Interviewer: A tryptophan sits on a loop at this site, near a histidine-bearing helix. What is the protein?

Designer: LysX, a lysine biosynthesis protein from actinomycetes, facing a 90-residue minibinder. All structures and binding outcomes here are computed predictions, not measurements.

Interviewer: The target sequence is: MDTTELPIAVVASRVRREERLILQTMHRRGLRFEHVDPRRLTVLLADGRPPFRAALMREVSHSRASSVASTLAALGVPTLNRPEVLDTCGDKLRTALAFHREGLPIPQAAVAWGTPAALDAMPKLGYPVVVKPVTGSWGHLTARVYDEEQGRTVLEHRAALPNPQQHVFYLQEHIDKPGRDIKSYVAGGEVVCAIYKNAVDDWRTNTAIGGAPTPCPITAELNDLAVAAARAVGGGFLGVDILIDQQGRMFANEVNHTPEFHGAIDATGVDVAGCIVDWLVAALEEMER

The starting binder is: MSELVDRIIEIAKKYGIKLLKNKEIPNQVHLYPDEDSDNRVIVRRLKSGITVIEADIREGEGREIMLKFLKELIELVKKHPSLFLIANVG

Modelled complex:
Amino acid sequence: MDTTELPIAVVASRVRREERLILQTMHRRGLRFEHVDPRRLTVLLADGRPPFRAALMREVSHSRASSVASTLAALGVPTLNRPEVLDTCGDKLRTALAFHREGLPIPQAAVAWGTPAALDAMPKLGYPVVVKPVTGSWGHLTARVYDEEQGRTVLEHRAALPNPQQHVFYLQEHIDKPGRDIKSYVAGGEVVCAIYKNAVDDWRTNTAIGGAPTPCPITAELNDLAVAAARAVGGGFLGVDILIDQQGRMFANEVNHTPEFHGAIDATGVDVAGCIVDWLVAALEEMER
Amino acid sequence: MSELVDRIIEIAKKYGIKLLKNKEIPNQVHLYPDEDSDNRVIVRRLKSGITVIEADIREGEGREIMLKFLKELIELVKKHPSLFLIANVG
């Protein structure tokens, strides 16, 4: 069956400003598309026909995004991003391991599978230590600990949760920086825009507050690292978080498979939604040859 | 529930923030601006006697009232060493 006559699904349980801009752009480009709310979607596995030409994955629930993408891909519907990209980015340990495998600069890190071992690792990394969740579920915020007592508290908190995934501890050194966390947006092998997320930390209360975004210059160093980080997790349209230390050294930190970008549009004036749609069309035309 | 957890709940009610108990995790309280919001505060009492407060505040509806709530929580935590706050504000 020629699937190019089928609509492109834009999969999203909520239509935020970002999704509205994407839909408006697809309309202006003359594409056949429909918004698909995954909470109302049913897929019959016995049906051998793909229901869509492709799916643009804009679902913010990681578990729902992952299962919808995997289901559609099994029926021959290409998803953008791909299911394996969603799964890697939704797991902070797998993301970090992908960076490590490619030799990318990351903060010094340790992995442990028990509370005593995790606590023992903290002084070896040096306080303050960042305790990252493996997945972004309830009770799993990234925490910064400044001493052994805070370390015990965070580990006790995580160990008290019933899910065995909560006993995988990913620990990082804290990168001390002048409030210049970078969010970059990668599509088609290049950074299309970048912003500073000017974080304000309060070490006394273990609070991380994001500041108003401002434009970040796209240097060759930033572009090369962000593109390499995006490729390490499998490529696509991705938000790549980069840390910068007081010496100006850059570290790959995290990748978001469905990044918010309206703040980036406001800060930079870049038509990120247009970039996404152009990337989507180019990717589909390549696959369909 | 401890007196400090009750005080946290009273502060939340001042801002119209709703209490939802998690039936499967006793000693854990969920506080939301509304049922559908991704903005939330979780309060959990540990066996050690420490009470952990996790605040996940994102862009979108309810952000401003959750930020006001967070500011009061920060002040409360400074006064009470048995409280431990983890907060991410996007």
């Amino acid at each position: 069956m020629d699937t190019t006559e089928l609509p492109i699904a834009v999969v999203a349980s909520r239509v935020r400003r970002e999704e509205r801009l994407i839909l408006q752009t697809m309309h202006r480009r003359g594409l056949r598309f429909e918004h698909v709310d995954p909470r109302r979607l049913t897929v019959l596995l016995a049906d051998g026909r793909p229901p869509f030409r492709a799916a643009l994955m804009r679902e913010v629930s990681h578990s729902r995004a992952s299962s919808v993408a995997s289901t559609l891909a099994a029926l021959g519907v290409p998803t953008l991003n791909r299911p394996e990209v969603l799964d890697t980015c939704g797991d902070k340990l797998r993301t970090a391991l992908a960076f490590h495998r490619e030799g990318l600069p990351i903060p010094q890190a340790a992995v442990a599978w028990g509370t005593p071992a995790a606590l023992d690792a903290m002084p070896k990394l040096g306080y303050p230590v960042v305790v990252k969740p493996v997945t972004g579920s309830w009770g799993h915020l990234t925490a910064r600990v400044y001493d052994e007592e805070q370390g015990r508290t965070v580990l006790e908190h995580r160990a008290a949760l019933p899910n065995p995934q909560q006993h995988v501890f990913y620990l990082q050194e804290h990168i001390d920086k002048p409030g210049r966390d970078i969010k970059s947006y990668v599509a088609g092998g290049e950074v299309v825009c970048a912003i500073y997320k000017n974080a304000v930390d309060d070490w006394r209360t273990n609070t991380a507050i994001g500041g108003a975004p401002t434009p970040c210059p796209i240097t060759a160093e930033l572009n090369d690292l962000a593109v390499a980080a995006a490729r390490a997790v499998g490529g696509g349209f991705l938000g790549v978080d980069i840390l910068i230390d007081q010496q100006g050294r850059m570290f790959a930190n995290e990748v978001n498979h469905t990044p918010e970008f309206h703040g980036a549009i406001d800060a930079t004036g870049v038509d990120v939604a247009g970039c996404i749609v152009d990337w989507l069309v180019a990717a589909l035309e390549e696959m369909e040859r | 529930m401890s007196e400090l957890v009750d005080r946290i709940i009273e502060i939340a009610k001042k801002y119209g923030i709703k209490l939802l108990k998690n039936k499967e995790i006793p000693n854990q309280v969920h506080l939301y601006p509304d049922e559908d919001s991704d903005n939330r505060v979780i309060v959990r009492r540990l066996k050690s006697g420490i009470t952990v407060i996790e605040a996940d505040i994102r862009e979108g509806e309810g952000r401003e009232i959750m930020l006001k709530f967070l500011k009061e929580l920060i002040e409360l935590v400074k006064k009470h060493p048995s409280l431990f706050l983890i907060a991410n504000v996007g």

What does the binder edit pair p.Leu46Glu + p.Glu59Tyr do?

Designer: Predicted affinity falls. Binder Leu46 lies against target Glu156 and His157. Glutamate hydrogen-bonds to His157, but neighbouring binder residues Lys47 and Ser48 lose their bonds to Glu156, perhaps through charge repulsion. The new tyrosine touches target His262. The parent sequence stands.

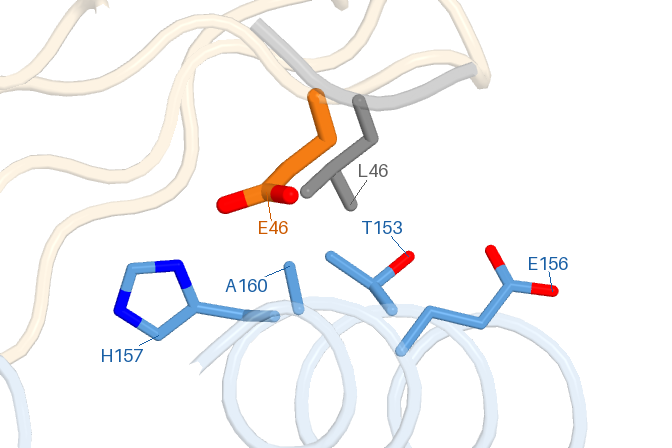
Binder p.Leu46Glu near Glu156 and His157, with the old side chain gray, the new one orange and target residues blue. Each close-up shows one of several predicted models, with close polar atoms joined by dashes; a bond that most other predictions lack is treated as absent in the text.

Interviewer: And p.Asn22Asp + p.Asp56Asn?

Designer: Predicted affinity rises, so this mutant becomes the parent sequence. Binder position 22 makes no lasting contact. Neutral Asn56 keeps target Leu141 and adds the tryptophan, Trp138, plausibly suiting those nonpolar neighbours better than a charge. Binder Arg44 also gains hydrogen bonds to target His157. Neither edit is isolated.

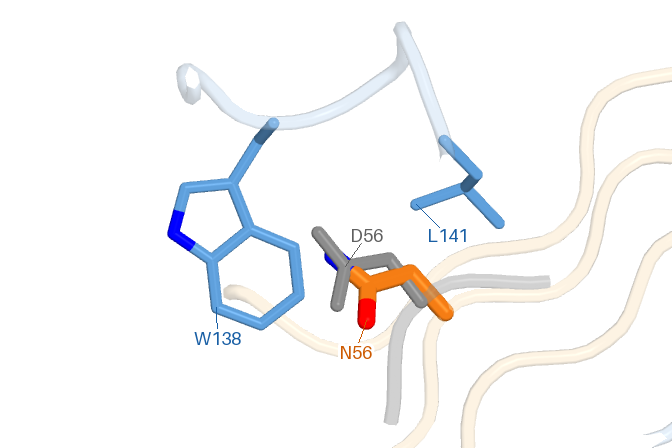
Binder p.Asp56Asn beside target Trp138 and Leu141.

Interviewer: What about p.Ile25Ser + p.Val52Asn + p.Phe84Met?

Designer: Predicted affinity falls sharply, with no reliable placement. In the parent sequence, which stays, binder Ile25 touches target Pro162, Val52 meets His157, and Phe84 covers Gln150, Thr153 and Val154. Shedding so much nonpolar surface may be the cause.

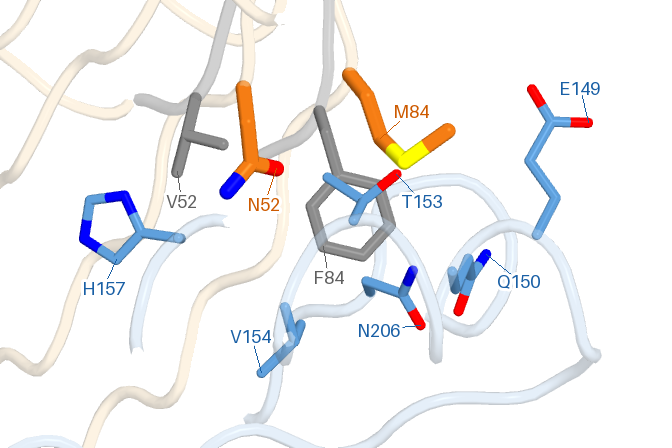
Binder p.Val52Asn + p.Phe84Met near target Thr153, Val154 and His157.

Interviewer: How does p.Arg58Leu + p.Ile86Thr + p.Asn88Ile fare?

Designer: It is dropped after a large fall in predicted affinity. No clear binding mode emerges. On the binder's fourth strand, Ile86 had rested on target Leu141 and Ala143, and Asn88 on Leu141, making these likelier culprits than Arg58, which had no steady partner.

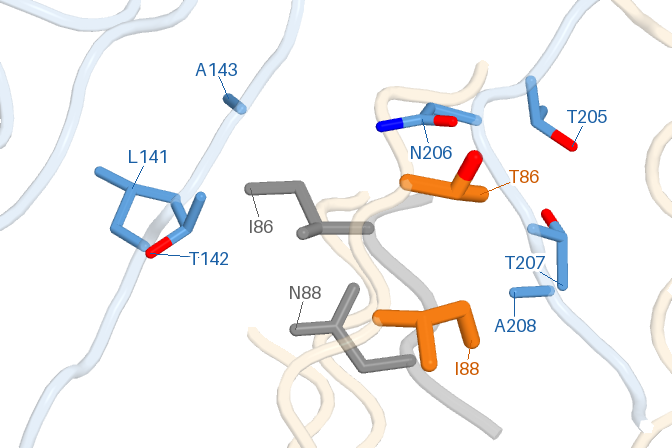
Binder p.Ile86Thr + p.Asn88Ile near target Leu141 and Ala143.

Interviewer: And p.Ile25Lys + p.Asn88Gly?

Designer: Predicted affinity falls steeply, and this mutant is set aside without a dependable pose. Lysine brings charge to the binder's contact with target Pro162, while glycine removes the side chain beside target Leu141 and may loosen the strand.

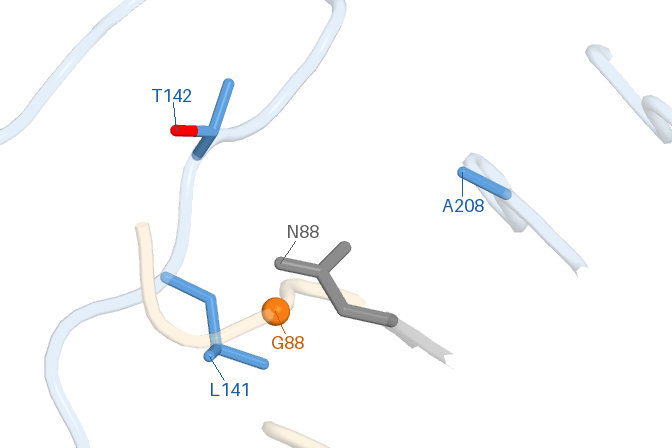
Binder p.Asn88Gly, overlaid on the parent pose, near target Leu141 and Thr142.

Interviewer: What comes of p.Ile25Ala + p.Ala87Thr?

Designer: A large fall in predicted affinity, so neither is kept. Binder Ala25 no longer holds target Pro162. Binder Thr87 still touches target Thr207 but lacks alanine's backbone bond to Ala208, suggesting disturbed strand pairing.

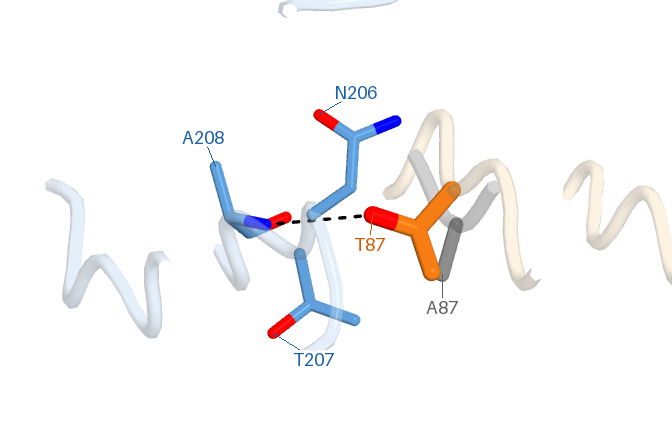
Binder p.Ala87Thr beside target Thr207 and Ala208.

Interviewer: And p.Ile25Val + p.Asp38Ala + p.Leu46Val?

Designer: Predicted affinity falls, leaving the parent sequence unchanged. Binder Val25 retains target Pro162, but Ala38 forfeits a salt bridge to target Arg14. Shorter Val46 reaches only target His157, and the neighbouring bonds to Glu156 vanish again, so repulsion cannot be the whole story there.

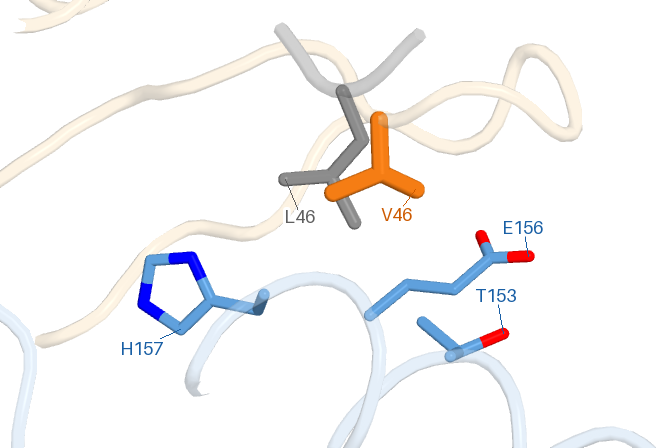
Binder p.Leu46Val near target Thr153, Glu156 and His157.

Interviewer: What of p.Lys47His + p.Leu85Tyr + p.Asn88Arg?

Designer: Predicted affinity falls far, and the mutant is discarded, its placement uncertain. Binder Lys47 had bonded to target Glu156 through backbone, which histidine also offers. Leu85 had grazed target Thr207 and Asn88 had touched Leu141, so their bulkier replacements may crowd the strand.

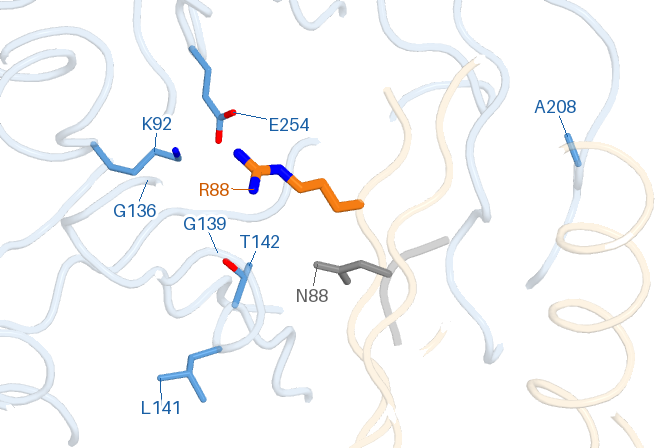
Binder p.Asn88Arg near target Gly139, Leu141 and Thr142.

Interviewer: And p.His30Phe + p.Arg44Asn + p.Ile50Lys?

Designer: Predicted affinity rises, and all three enter the parent sequence. Binder Lys50 keeps isoleucine's contact with target Thr153 and adds a salt bridge to Glu149, a plausible contributor. Asn44 preserves the hydrogen bonds to target His157 but gives up Leu161, while position 30 has no steady partner. Binder Gln28 gains a bond to target Ala160's backbone, and Leu46 now reaches Thr153.

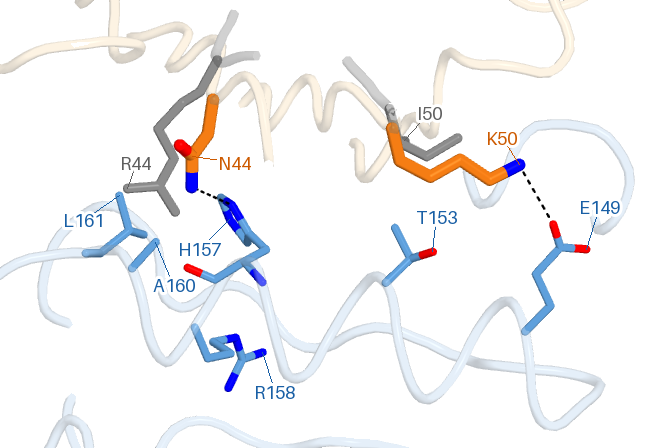
Binder p.Arg44Asn + p.Ile50Lys near target Glu149, Thr153 and His157.

Interviewer: How about p.Leu46Glu + p.Ala55Gln?

Designer: Predicted affinity falls heavily, so both are rejected. No trustworthy pose forms. Binder Leu46 had spanned target Thr153, Glu156 and His157, a patch glutamate probably fits poorly. Ala55 had only brushed target Leu141, though its replacement may contribute.

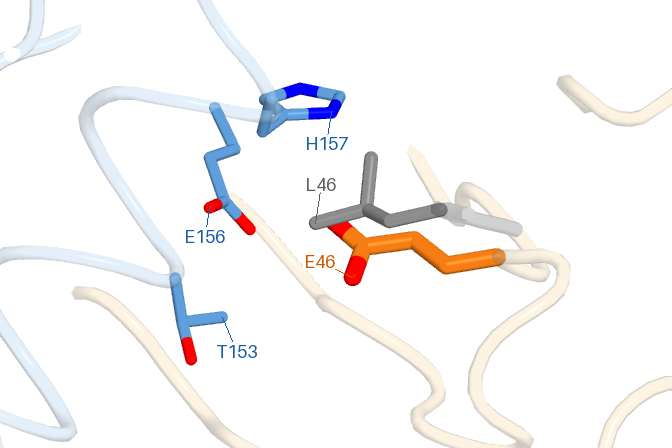
Binder p.Leu46Glu near target Thr153, Glu156 and His157.

Interviewer: And p.Phe84Asn + p.Ile86Ser + p.Asn88Trp?

Designer: Predicted affinity falls, and the parent sequence remains. Binder Asn84 keeps target Thr153 but loses Gln150 and Val154, Ser86 scarcely reaches Ala143, and Trp88 trades Leu141 for Thr142. The binder shifts, and new contacts elsewhere apparently cannot replace the lost nonpolar packing.

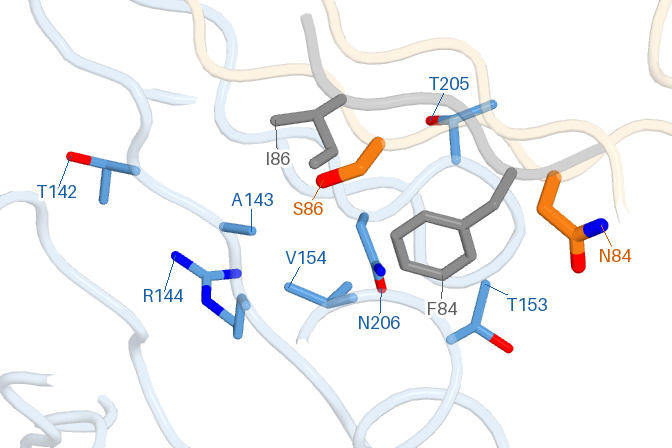
Binder p.Phe84Asn + p.Ile86Ser near target Ala143, Thr153 and Val154.

Interviewer: What does p.Leu46Tyr + p.Leu85Lys give?

Designer: A steep fall in predicted affinity; it goes no further. There is no credible pose to inspect. Tyrosine may not fit leucine's place on the target helix, and lysine adds charge where binder Leu85 had skimmed target Thr205 to Thr207.

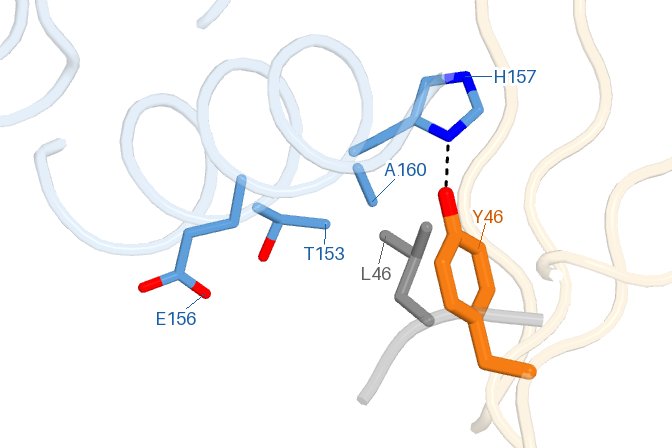
Binder p.Leu46Tyr near target Thr153, Glu156 and His157.

Interviewer: And p.Ser37Glu + p.Leu85Lys?

Designer: Predicted affinity again falls sharply, and neither is retained. Binder position 37 has no steady partner. Lys85 meets target Trp203 but approaches Arg204, probably a repulsive pairing. The pose moves, pulling binder Arg40 and Ile42 off target Trp138.

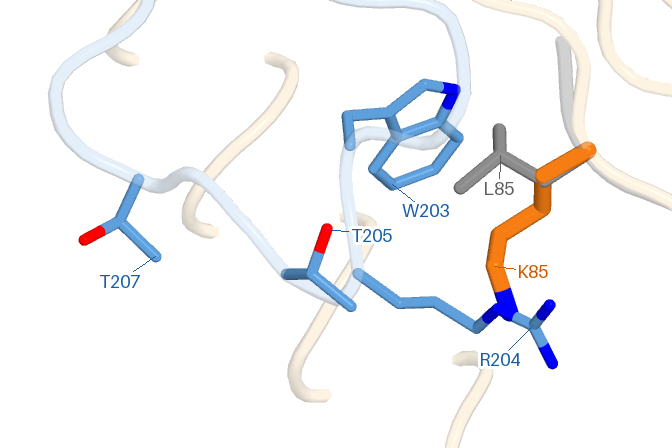
Binder p.Leu85Lys beside target Trp203 and Arg204.

Interviewer: What about p.Leu46His + p.Asn88Phe + p.Val89Pro?

Designer: This mutant is abandoned, with a large fall in predicted affinity and no settled placement. Binder Val89 had backbone bonds to target Ala208 and Gly210, and proline lacks the amide hydrogen such pairing uses. The other edits alter contacts with the target helix and Leu141, so blame may be shared.

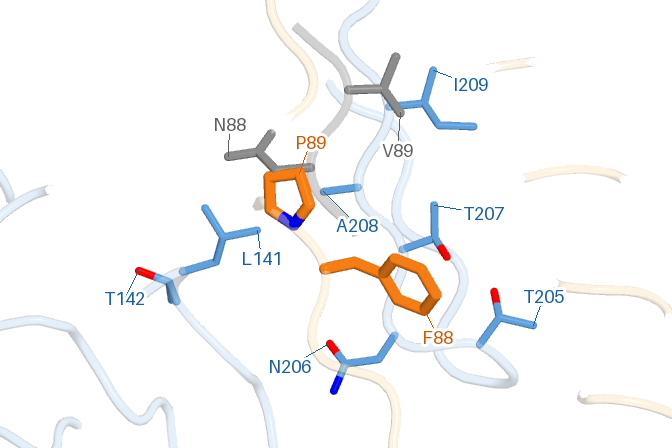
Binder p.Asn88Phe + p.Val89Pro, overlaid on the parent pose, near target Leu141, Ala208 and Ile209.

Interviewer: And p.Glu54Asp + p.Ala55Leu?

Designer: Predicted affinity rises, giving a new parent sequence. Binder Asp54 keeps its bond to target His157 and its contact with Leu141, but loses glutamate's bonds to the loop backbone. Leu55 makes no steady contact. The pose shifts, and binder Glu59 forms a salt bridge with target Lys197, though it also nears Glu260. These mixed changes don't clearly explain the gain.

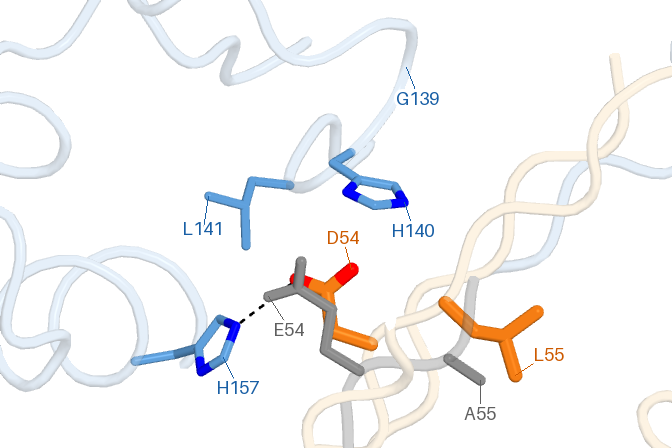
Binder p.Glu54Asp + p.Ala55Leu near target His140, Leu141 and His157.

Interviewer: How does p.Lys47Arg + p.Phe84Gln compare?

Designer: Predicted affinity falls, so the parent sequence holds. Binder Arg47 preserves the backbone bond to target Glu156, but Gln84 keeps only Thr153 from the ring's broad footprint. That loss seems the likelier cause, despite a new salt bridge from binder Arg58 to target Glu260.

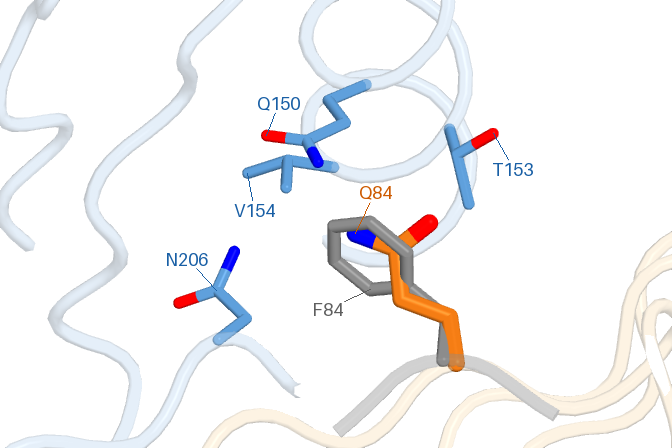
Binder p.Phe84Gln near target Gln150, Thr153 and Val154.

Interviewer: And p.Gln28Met + p.Leu85Asn?

Designer: Predicted affinity falls a long way, and neither is adopted. The binder sits differently. Met28 cannot make glutamine's side-chain bond to target Ala160 and lies against Gln150 and Val154 instead, while Asn85 leaves target Thr207 and just grazes Arg204.

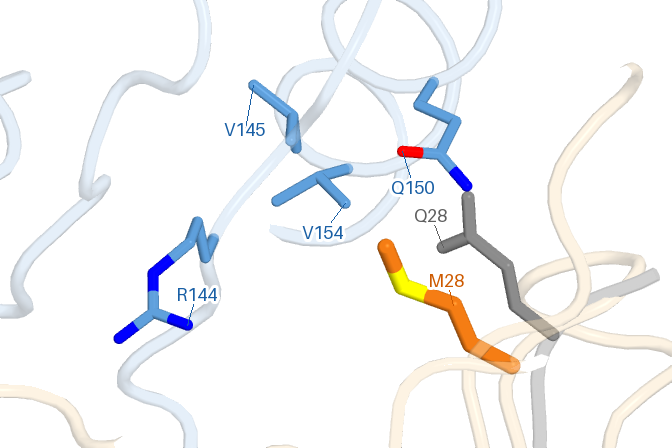
Binder p.Gln28Met near target Gln150 and Val154, with the earlier binder overlaid on the new pose.

Interviewer: Which design comes out best?

Designer: The one carrying p.Asn22Asp + p.His30Phe + p.Arg44Asn + p.Ile50Lys + p.Glu54Asp + p.Ala55Leu + p.Asp56Asn. Its predicted affinity is far above the start's, and its interface is confidently modelled.

Its sequence is: MSELVDRIIEIAKKYGIKLLKDKEIPNQVFLYPDEDSDNRVIVNRLKSGKTVIDLNIREGEGREIMLKFLKELIELVKKHPSLFLIANVG

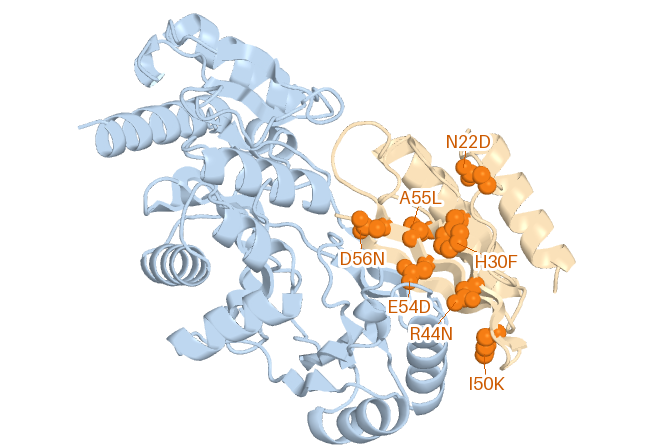
The final complex, target pale blue and binder pale orange, with side chains that differ from the start as orange spheres.

Interviewer: What does this target want from a binder?

Designer: The predictions favor nonpolar cover on the target helix, from binder Leu46, Val52 and Phe84, bordered by polar partners: Asn44 and Asp54 for target His157, Lys47's backbone and Ser48 for Glu156, Lys50 for Glu149, and Gln28 for Ala160. Binder Ile25 covers target Pro162, and Asn56 bonds to Trp138's backbone.

They also favor an intact fourth strand, with binder Leu85 on target Thr207, Ile86 on Ala143, and Ala87 and Val89 pairing with Ala208. Binder Asn88 hydrogen-bonds to target Gly139, Thr142 and Arg144.

They disfavor replacing binder Ile25, Leu46, Phe84, Leu85 or Asn88, placing positive charge near target Arg204, and putting proline in the pairing strand. Because edits always come in groups, each single-position preference remains an inference.